Nanobody design against a bacterial heavy-metal-associated domain

A glutamate on one of the target's helices is the most distinctive residue of this site: in the starting design, the nanobody's CDR2 loop surrounds it with hydrogen bonds. The target is a bacterial heavy-metal-associated domain-containing protein, possibly just one domain of it. All structures here are computed, so every effect on binding is a prediction rather than a measurement.

Target sequence: MKENNISRYAEKKENALMETVVLKVSGMETEKDPKKVRRAAKQFEGVSKVTVNQETGEVEVGFEPPATLNVIKLAIEEEGFTVSE

Starting nanobody: QVQLVESGGGLVQAGGSLRLSCVVSGSDISRYFLGWYRQAPGKQRELVAAIFRRGSLYYVDSVKGRFTISKDNAKKTVYLQMNSLKPEDTADYFCNLDSLRSSRDVVWGQGTQVTVSS

Predicted starting complex, target first:
């Protein structure tokens, strides 16, 4: 009986509105800067996951409405960091 | 404990104006993200206008030129001036403050209903 496994895969696919994007963020020079970036990105309803790699500058953000990528980028930039795609 | 109380909603004819207020207690507001969200029946909540913690402003395209967000730090109050209202602006309006409180389970308040009749 495979319904449970199929249901679990279907549940992962049911987050079709959920997006995951990797942003390139520069300017994270101090050991506290990854926390600032994470906090800025997570302040919006709809942001579920933020993973920061300070060594590469890669910031992975999982989000869904009402959060949008544009608003997340603006928040990170307002904290003094540079965001590229 | 931070509390947010929205007011100023009501019934208004298209083309009219309303001013929403959000009074914050339990925190200052001077260096925090402050946002107004709205949710119409059967639709997802959307961010309408915001003041970022350093003062930058955001407006969703559908309200640019018609809505103005502002704040009074001394009164711990956030405002949304809504001019040239349209029926599609009909929604419950909610204010929100910085992630310091939203890093936990945040319960949205009752909001304030805005109904725009044609």
């Amino acid at each position: 009986m495979k319904e449970n496994n199929i249901s679990r895969y279907a549940e992962k696919k049911e987050n079709a509105l959920m997006e995951t994007v990797v942003l390139k963020v520069s300017g994270m020079e101090t050991e506290k800067d990854p926390k600032k970036v994470r906090r800025a990105a997570k302040q919006f309803e709809g942001v579920s996951k933020v993973t920061v790699n300070q060594e590469t500058g890669e910031v992975e953000v999982g989000f869904e409405p009402p959060a949008t990528l544009n608003v997340i980028k603006l928040a990170i930039e307002e904290e003094g960091f540079t965001v590229s795609e | 404990q931070v509390q947010l109380v929205e007011s100023g909603g009501g019934l208004v004819q298209a083309g009219g104006s309303l001013r929403l207020s959000c009074v914050v207690s339990g925190s200052d507001i001077s260096r925090y993200f402050l946002g107004w969200y709205r949710q119409a029946p059967g639709k997802q909540r959307e961010l309408v206008a915001a003041i970022f913690r350093r003062g930058s402003l955001y407006y969703v395209d559908s309200v640019k030129g018609r809505f103005t967000i502002s704040k009074d730090n001394a009164k711990k109050t956030v405002y949304l001036q809504m001019n040239s209202l349209k029926p599609e602006d009909t929604a419950d309006y909610f204010c929100n403050l910085d992630s310091l409180r939203s890093s936990r389970d945040v319960v949205w308040g009752q909001g304030t209903q805005v109904t725009v009749s044609s």

Numbering is sequential along each chain, which makes that glutamate target E78. Beside it, binder R53 and R54 form salt bridges with target E79, while binder F33, L47, F52 and Y58 cover a hydrophobic patch made of target F44, V71, L74 and A75. Each mutant is made from, and compared with, the current lead, meaning the best nanobody so far.

Mutant 1. F52->Y + R54->N changes the ring lying on target F44, L74, A75 and E78, and an arginine that hydrogen-bonds to target E78 and pairs with E79. The mutant is far less likely to bind, by the model. No reliable pose emerges. Burying a hydroxyl and losing a salt bridge could each be costly, but their effects cannot be separated here.

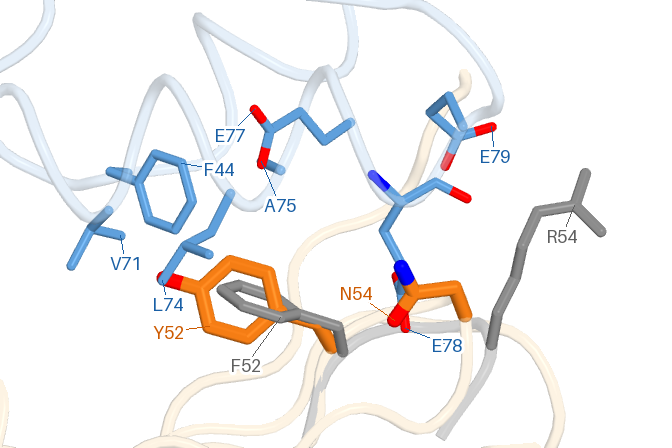
F52->Y + R54->N is overlaid on the earlier pose near target F44, V71, L74, A75, E78 and E79, with old side chains gray, new ones orange and target residues blue. Each close-up shows one of several predicted models, with close polar atoms joined by dashes; the text follows the consensus of the predictions, so the two can differ.

Mutant 2. R54->W alone replaces that same arginine, the partner of target E78 and E79. This swap is predicted to weaken binding greatly, and the model cannot place the nanobody with confidence. A bulky, neutral indole probably makes a poor substitute for a positive charge beside these carboxylates.

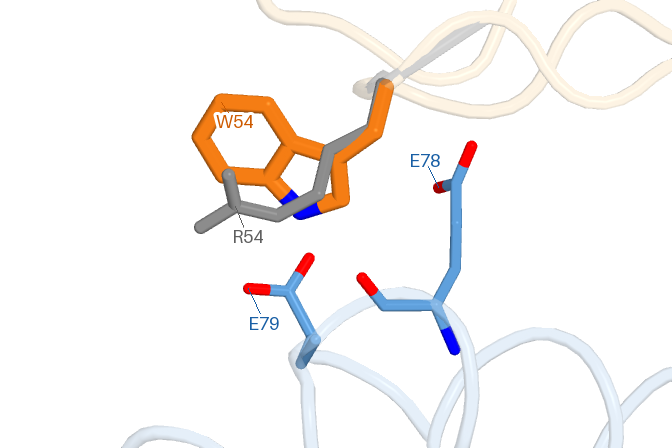
R54->W is overlaid on the earlier pose beside target E78 and E79.

Mutant 3. F33->I + L100->Y alters a CDR1 ring that touches target F44 and a CDR3 leucine that rests against target R39. By the model, the pair is less likely to bind. Its placement is uncertain, so either a loss of aromatic packing or a poor fit of the tyrosine might be responsible.

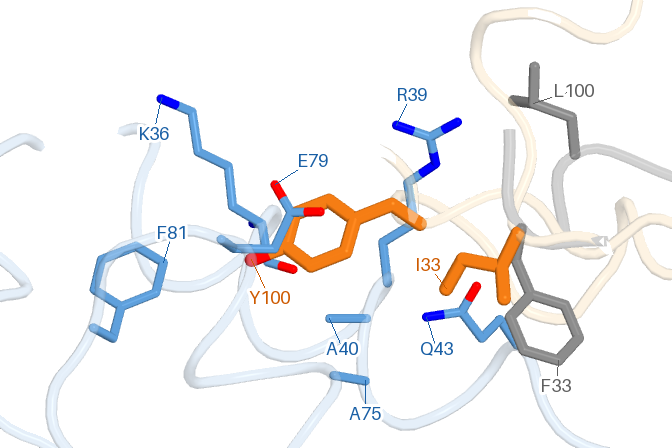
F33->I + L100->Y is shown on the earlier pose among target residues including R39, A40, Q43, A75 and E79.

Mutant 4. Y58->R exchanges the CDR2 tyrosine that leans on target L74. Binding is predicted to weaken sharply, and no convincing complex forms. The likely reason is that a charged group is unwelcome on this hydrophobic part of the helix.

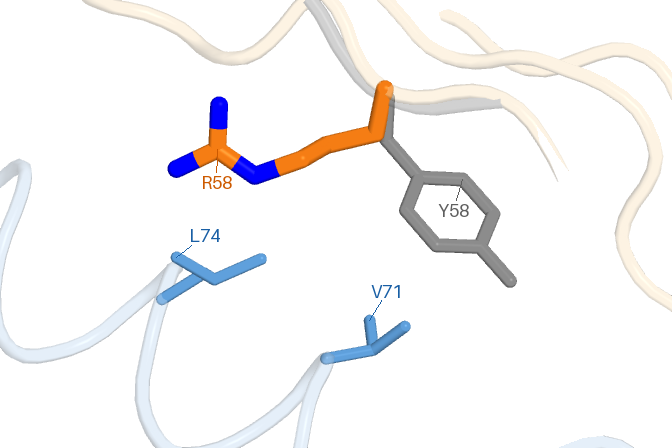
Y58->R is overlaid on the earlier pose next to target V71 and L74.

Mutant 5. N96->Q lengthens a CDR3 side chain that has no consistent contact with the target. Predicted binding is essentially unchanged, and the swap is not kept. Although the pose moves, glutamine finds no steady partner either, which may be why it matters little.

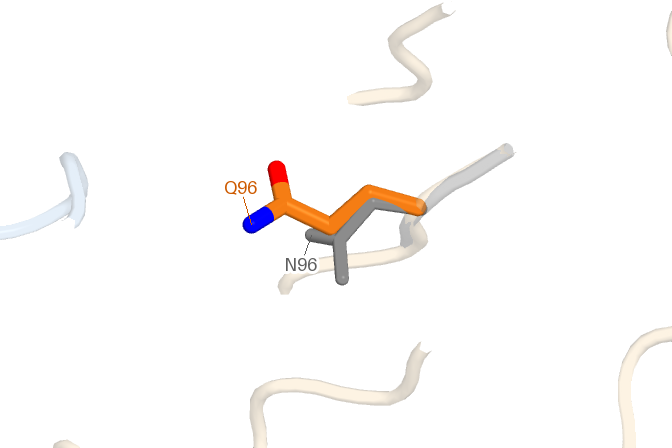
N96->Q is shown with the old binder laid onto the new pose and no target residue close enough to draw.

Mutant 6. R53->S + Y58->H replaces an arginine that pairs with target E79 but lies near the like-charged target R39, along with the tyrosine on target L74. The model rates this mutant much less likely to bind and gives it no dependable pose. Any relief of repulsion is perhaps outweighed by the lost salt bridge, the smaller and more polar ring, or both.

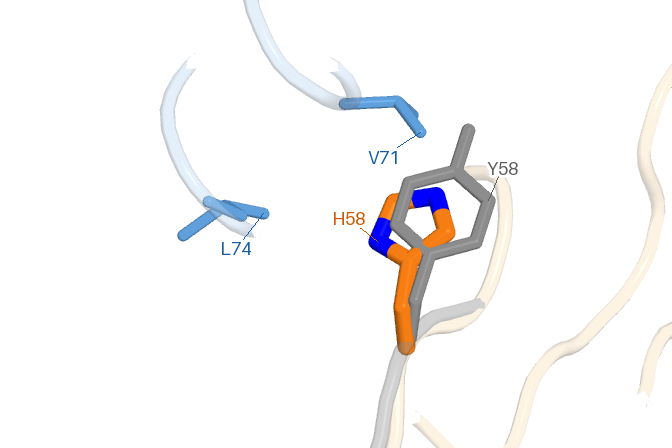
Y58->H is overlaid on the earlier pose beside target V71 and L74.

Mutant 7. R101->G removes a CDR3 side chain with no lasting hold on the target. The swap is predicted to strengthen binding, and this mutant replaces the starting design as the current lead. Glycine makes no steady contact here either, though binder Y37 now touches target E45. The contacts do not clearly explain the gain; a more flexible loop, or less positive charge near target R39, may contribute.

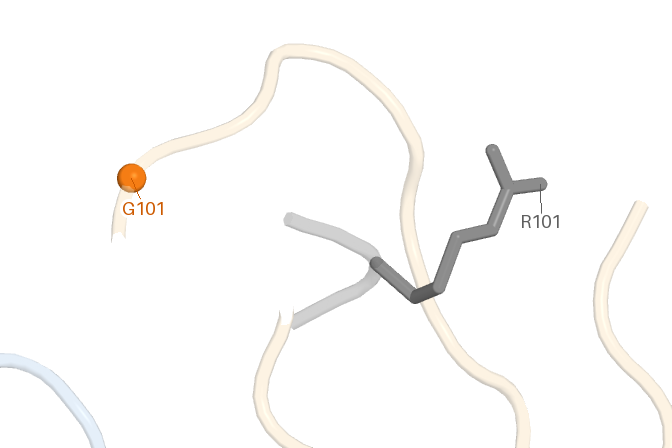
R101->G is shown with the old binder on the new pose and no target residue in range.

Mutant 8. D98->N neutralizes a CDR3 aspartate that pairs with target R39 in the starting design but lies against target Q43 in the current lead. The result is far more likely to bind, by the model, and is carried forward. N98 keeps the packing and adds a hydrogen bond to the backbone of target Q43. Binder W108 gains a hydrogen bond to target E45, while binder F33 and Y37 lose touch with target Q43 and E45, respectively. A plausible explanation is that an amide can donate a hydrogen bond to a backbone carbonyl, which a carboxylate cannot.

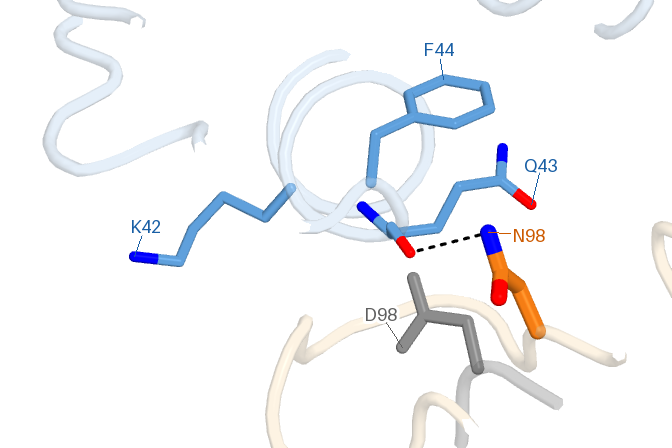
D98->N is shown with target K42, Q43 and F44.

Mutant 9. F33->N puts a small amide in place of the ring on target F44. A large weakening of binding is predicted. N33 hydrogen-bonds to target Q43, and other polar contacts appear, including a salt bridge from binder R45 to target E45. However, binder R53 and G55 lose their backbone bonds to target E78, and binder N98 loses its bond to target Q43. The new polar contacts apparently cannot make up for these bonds and the ring's packing.

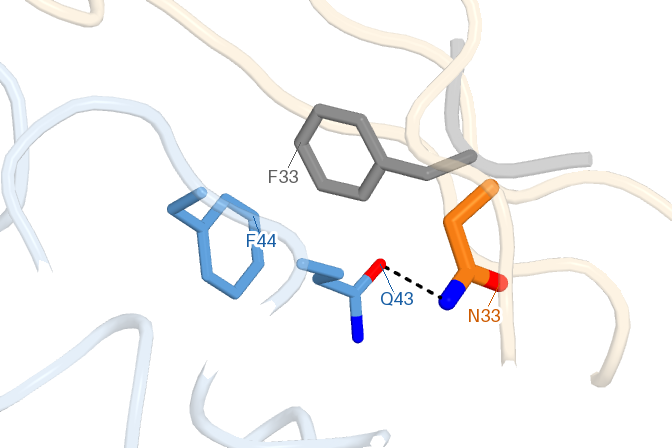
F33->N is shown beside target Q43 and F44.

Mutant 10. S102->D adds a negative charge at a CDR3 position without a regular target partner. The mutant is about as likely to bind as the current lead, by the model, so serine stays. The aspartate only grazes target R39, probably too lightly for the opposite charges to help.

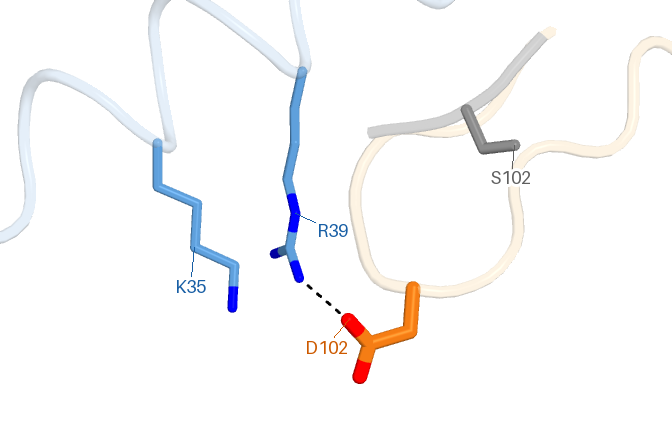
S102->D is shown near target K35 and R39, with the old binder on the new pose.

Mutant 11. R53->K + G55->R changes residues whose backbones hydrogen-bond to target E78, with R53 also bridging to target E79. Together the swaps are predicted to weaken binding. Those interactions all survive, but binder N98 no longer packs against target Q43. The local contacts leave the result unexplained, though the turn may prefer glycine's flexibility or arginine's broader charged group.

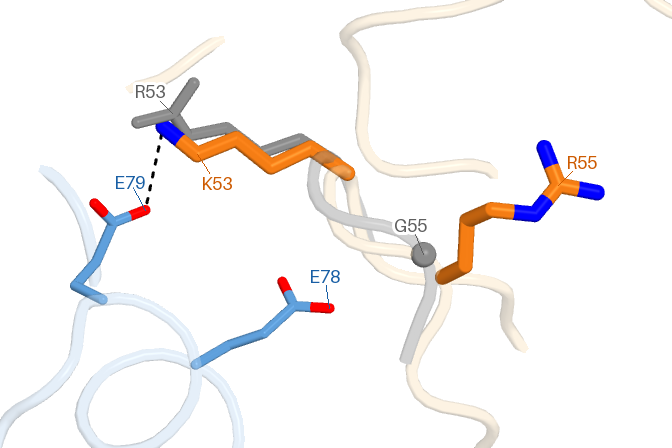
R53->K + G55->R is shown with target E78 and E79.

Mutant 12. R104->P places proline at a CDR3 position that does not steadily touch the target. By the model, this makes the nanobody much less likely to bind. Proline has no stable contact either, but the pose shifts: hydrogen bonds from binder R53 to target E78 and from binder W108 to target E45 disappear, even as binder F33 and Y37 gain contacts. Its rigid backbone may reshape the loop and disturb the interface from a distance.

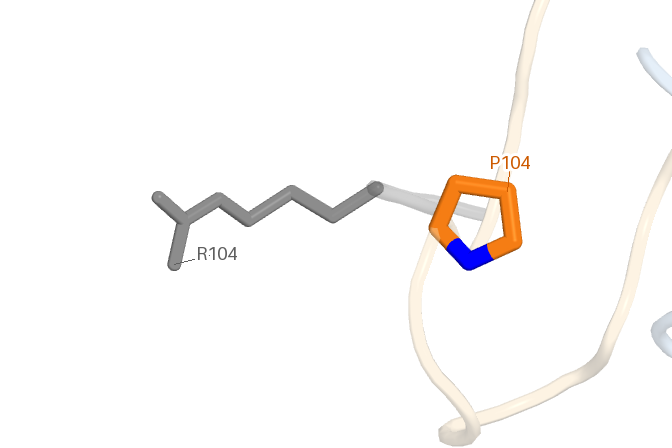
R104->P is shown with the old binder on the new pose and no target residue near enough to draw.

Mutant 13. Y58->L + L100->I changes the tyrosine, now on target V71 and L74, and the leucine on target R39. The combination is predicted to strengthen binding and becomes the current lead. L58 keeps the tyrosine's partners, I100 reaches target E79 as well as R39, and binder F33 gains contact with target V71. Closer hydrophobic fit is a reasonable inference, but neither swap can be credited alone.

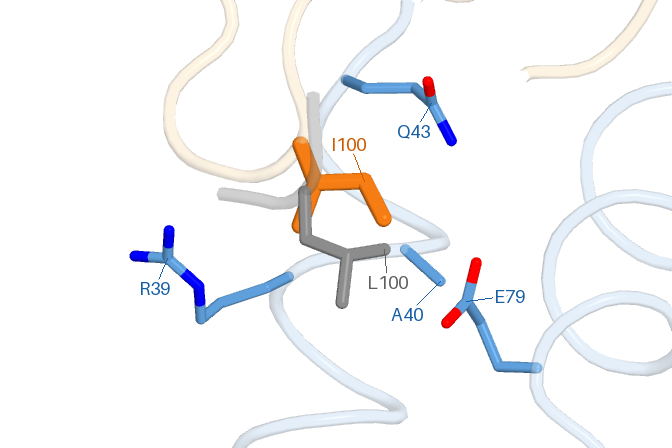
L100->I is shown among target R39, A40, Q43 and E79.

Mutant 14. F52->R replaces the ring seated on target V71, L74, A75 and E78. The mutant is far less likely to bind, by the model, and has no well-defined pose. Arginine would presumably have to shed water to enter this largely nonpolar patch, a cost that the nearby glutamate seems unable to repay.

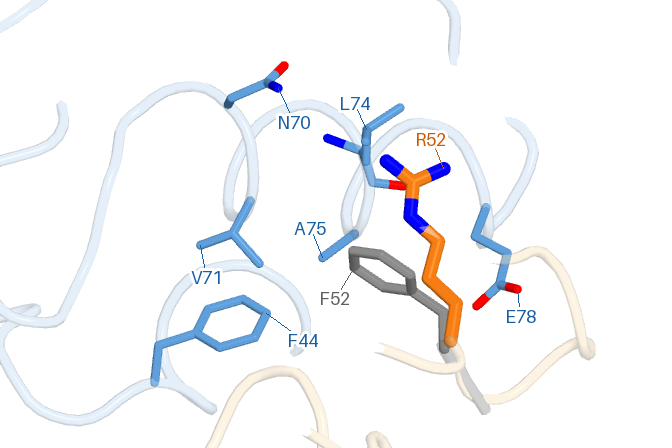
F52->R is overlaid on the earlier pose among target F44, N70, V71, L74, A75 and E78.

Mutant 15. S103->I alters a CDR3 serine whose backbone hydrogen-bonds to the backbone of target K42. Predicted binding stays about level, and the current lead stands. Isoleucine has no persistent contact, which suggests that this hydrogen bond contributes little.

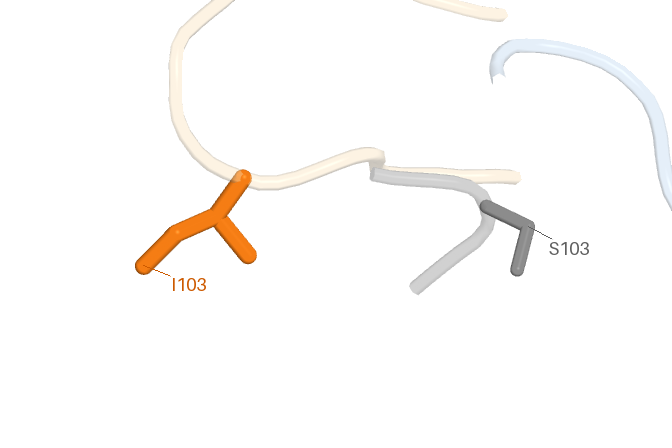
S103->I is shown with the old binder on the new pose and no target residue within drawing range.

Mutant 16. I100->F enlarges the side chain lying against target R39 and E79. The model finds the mutant about equally likely to bind, so isoleucine remains. The ring additionally touches target A40 and Q43, while binder R54 packs against target E79 but comes near the positive target K36. That repulsion may offset the extra packing.

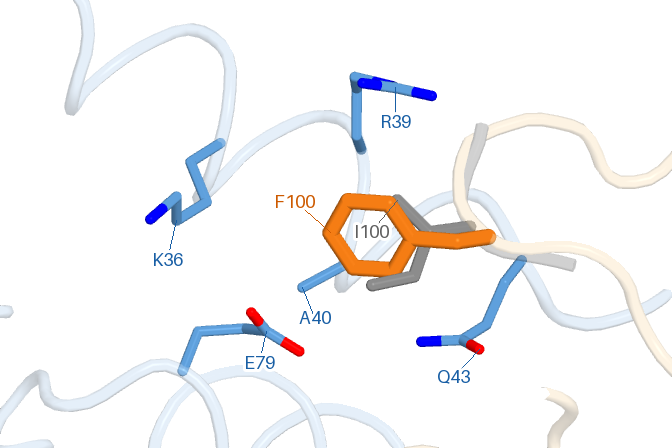
I100->F is shown with target K36, R39, A40, Q43 and E79.

The best design overall is mutant 13, which carries Y58->L + D98->N + L100->I + R101->G. By the model, it is far more likely to bind than the starting nanobody, and its interface is predicted with confidence.

Final nanobody: QVQLVESGGGLVQAGGSLRLSCVVSGSDISRYFLGWYRQAPGKQRELVAAIFRRGSLLYVDSVKGRFTISKDNAKKTVYLQMNSLKPEDTADYFCNLNSIGSSRDVVWGQGTQVTVSS

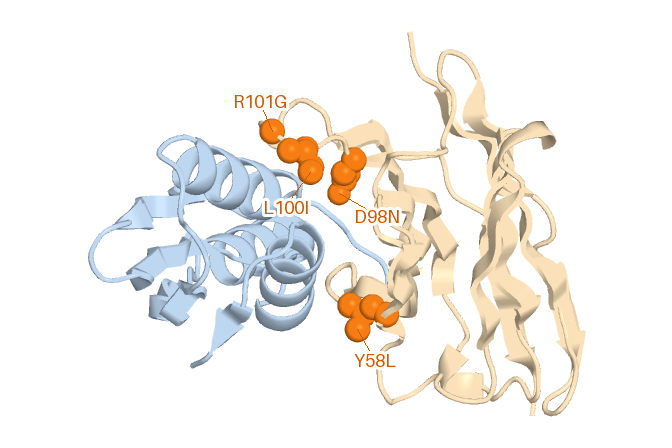
The final complex shows the target in pale blue and the binder in pale orange, with side chains that differ from the start as orange spheres.

Against this target, the predictions favor a hydrophobic center with specific polar contacts around it. Binder F33, L47, F52 and L58 cover target F44, V71, L74 and A75, with phenylalanine preferred at binder positions 33 and 52 and leucine serving well at 58. In CDR2, they favor keeping R53, R54, G55 and S56, whose backbones hold target E78 while the arginines pair with target E79.

On the other side of the interface, they favor a neutral amide at binder 98 for the backbone of target Q43, a hydrophobic residue such as isoleucine or phenylalanine at binder 100 against target R39, and glycine at binder 101, which bonds to the backbone of target R39 in the final model. They disfavor charged or small polar side chains on the hydrophobic patch, replacing the positive charge at binder 54, and proline at binder 104, even though that position has no steady contact with the target.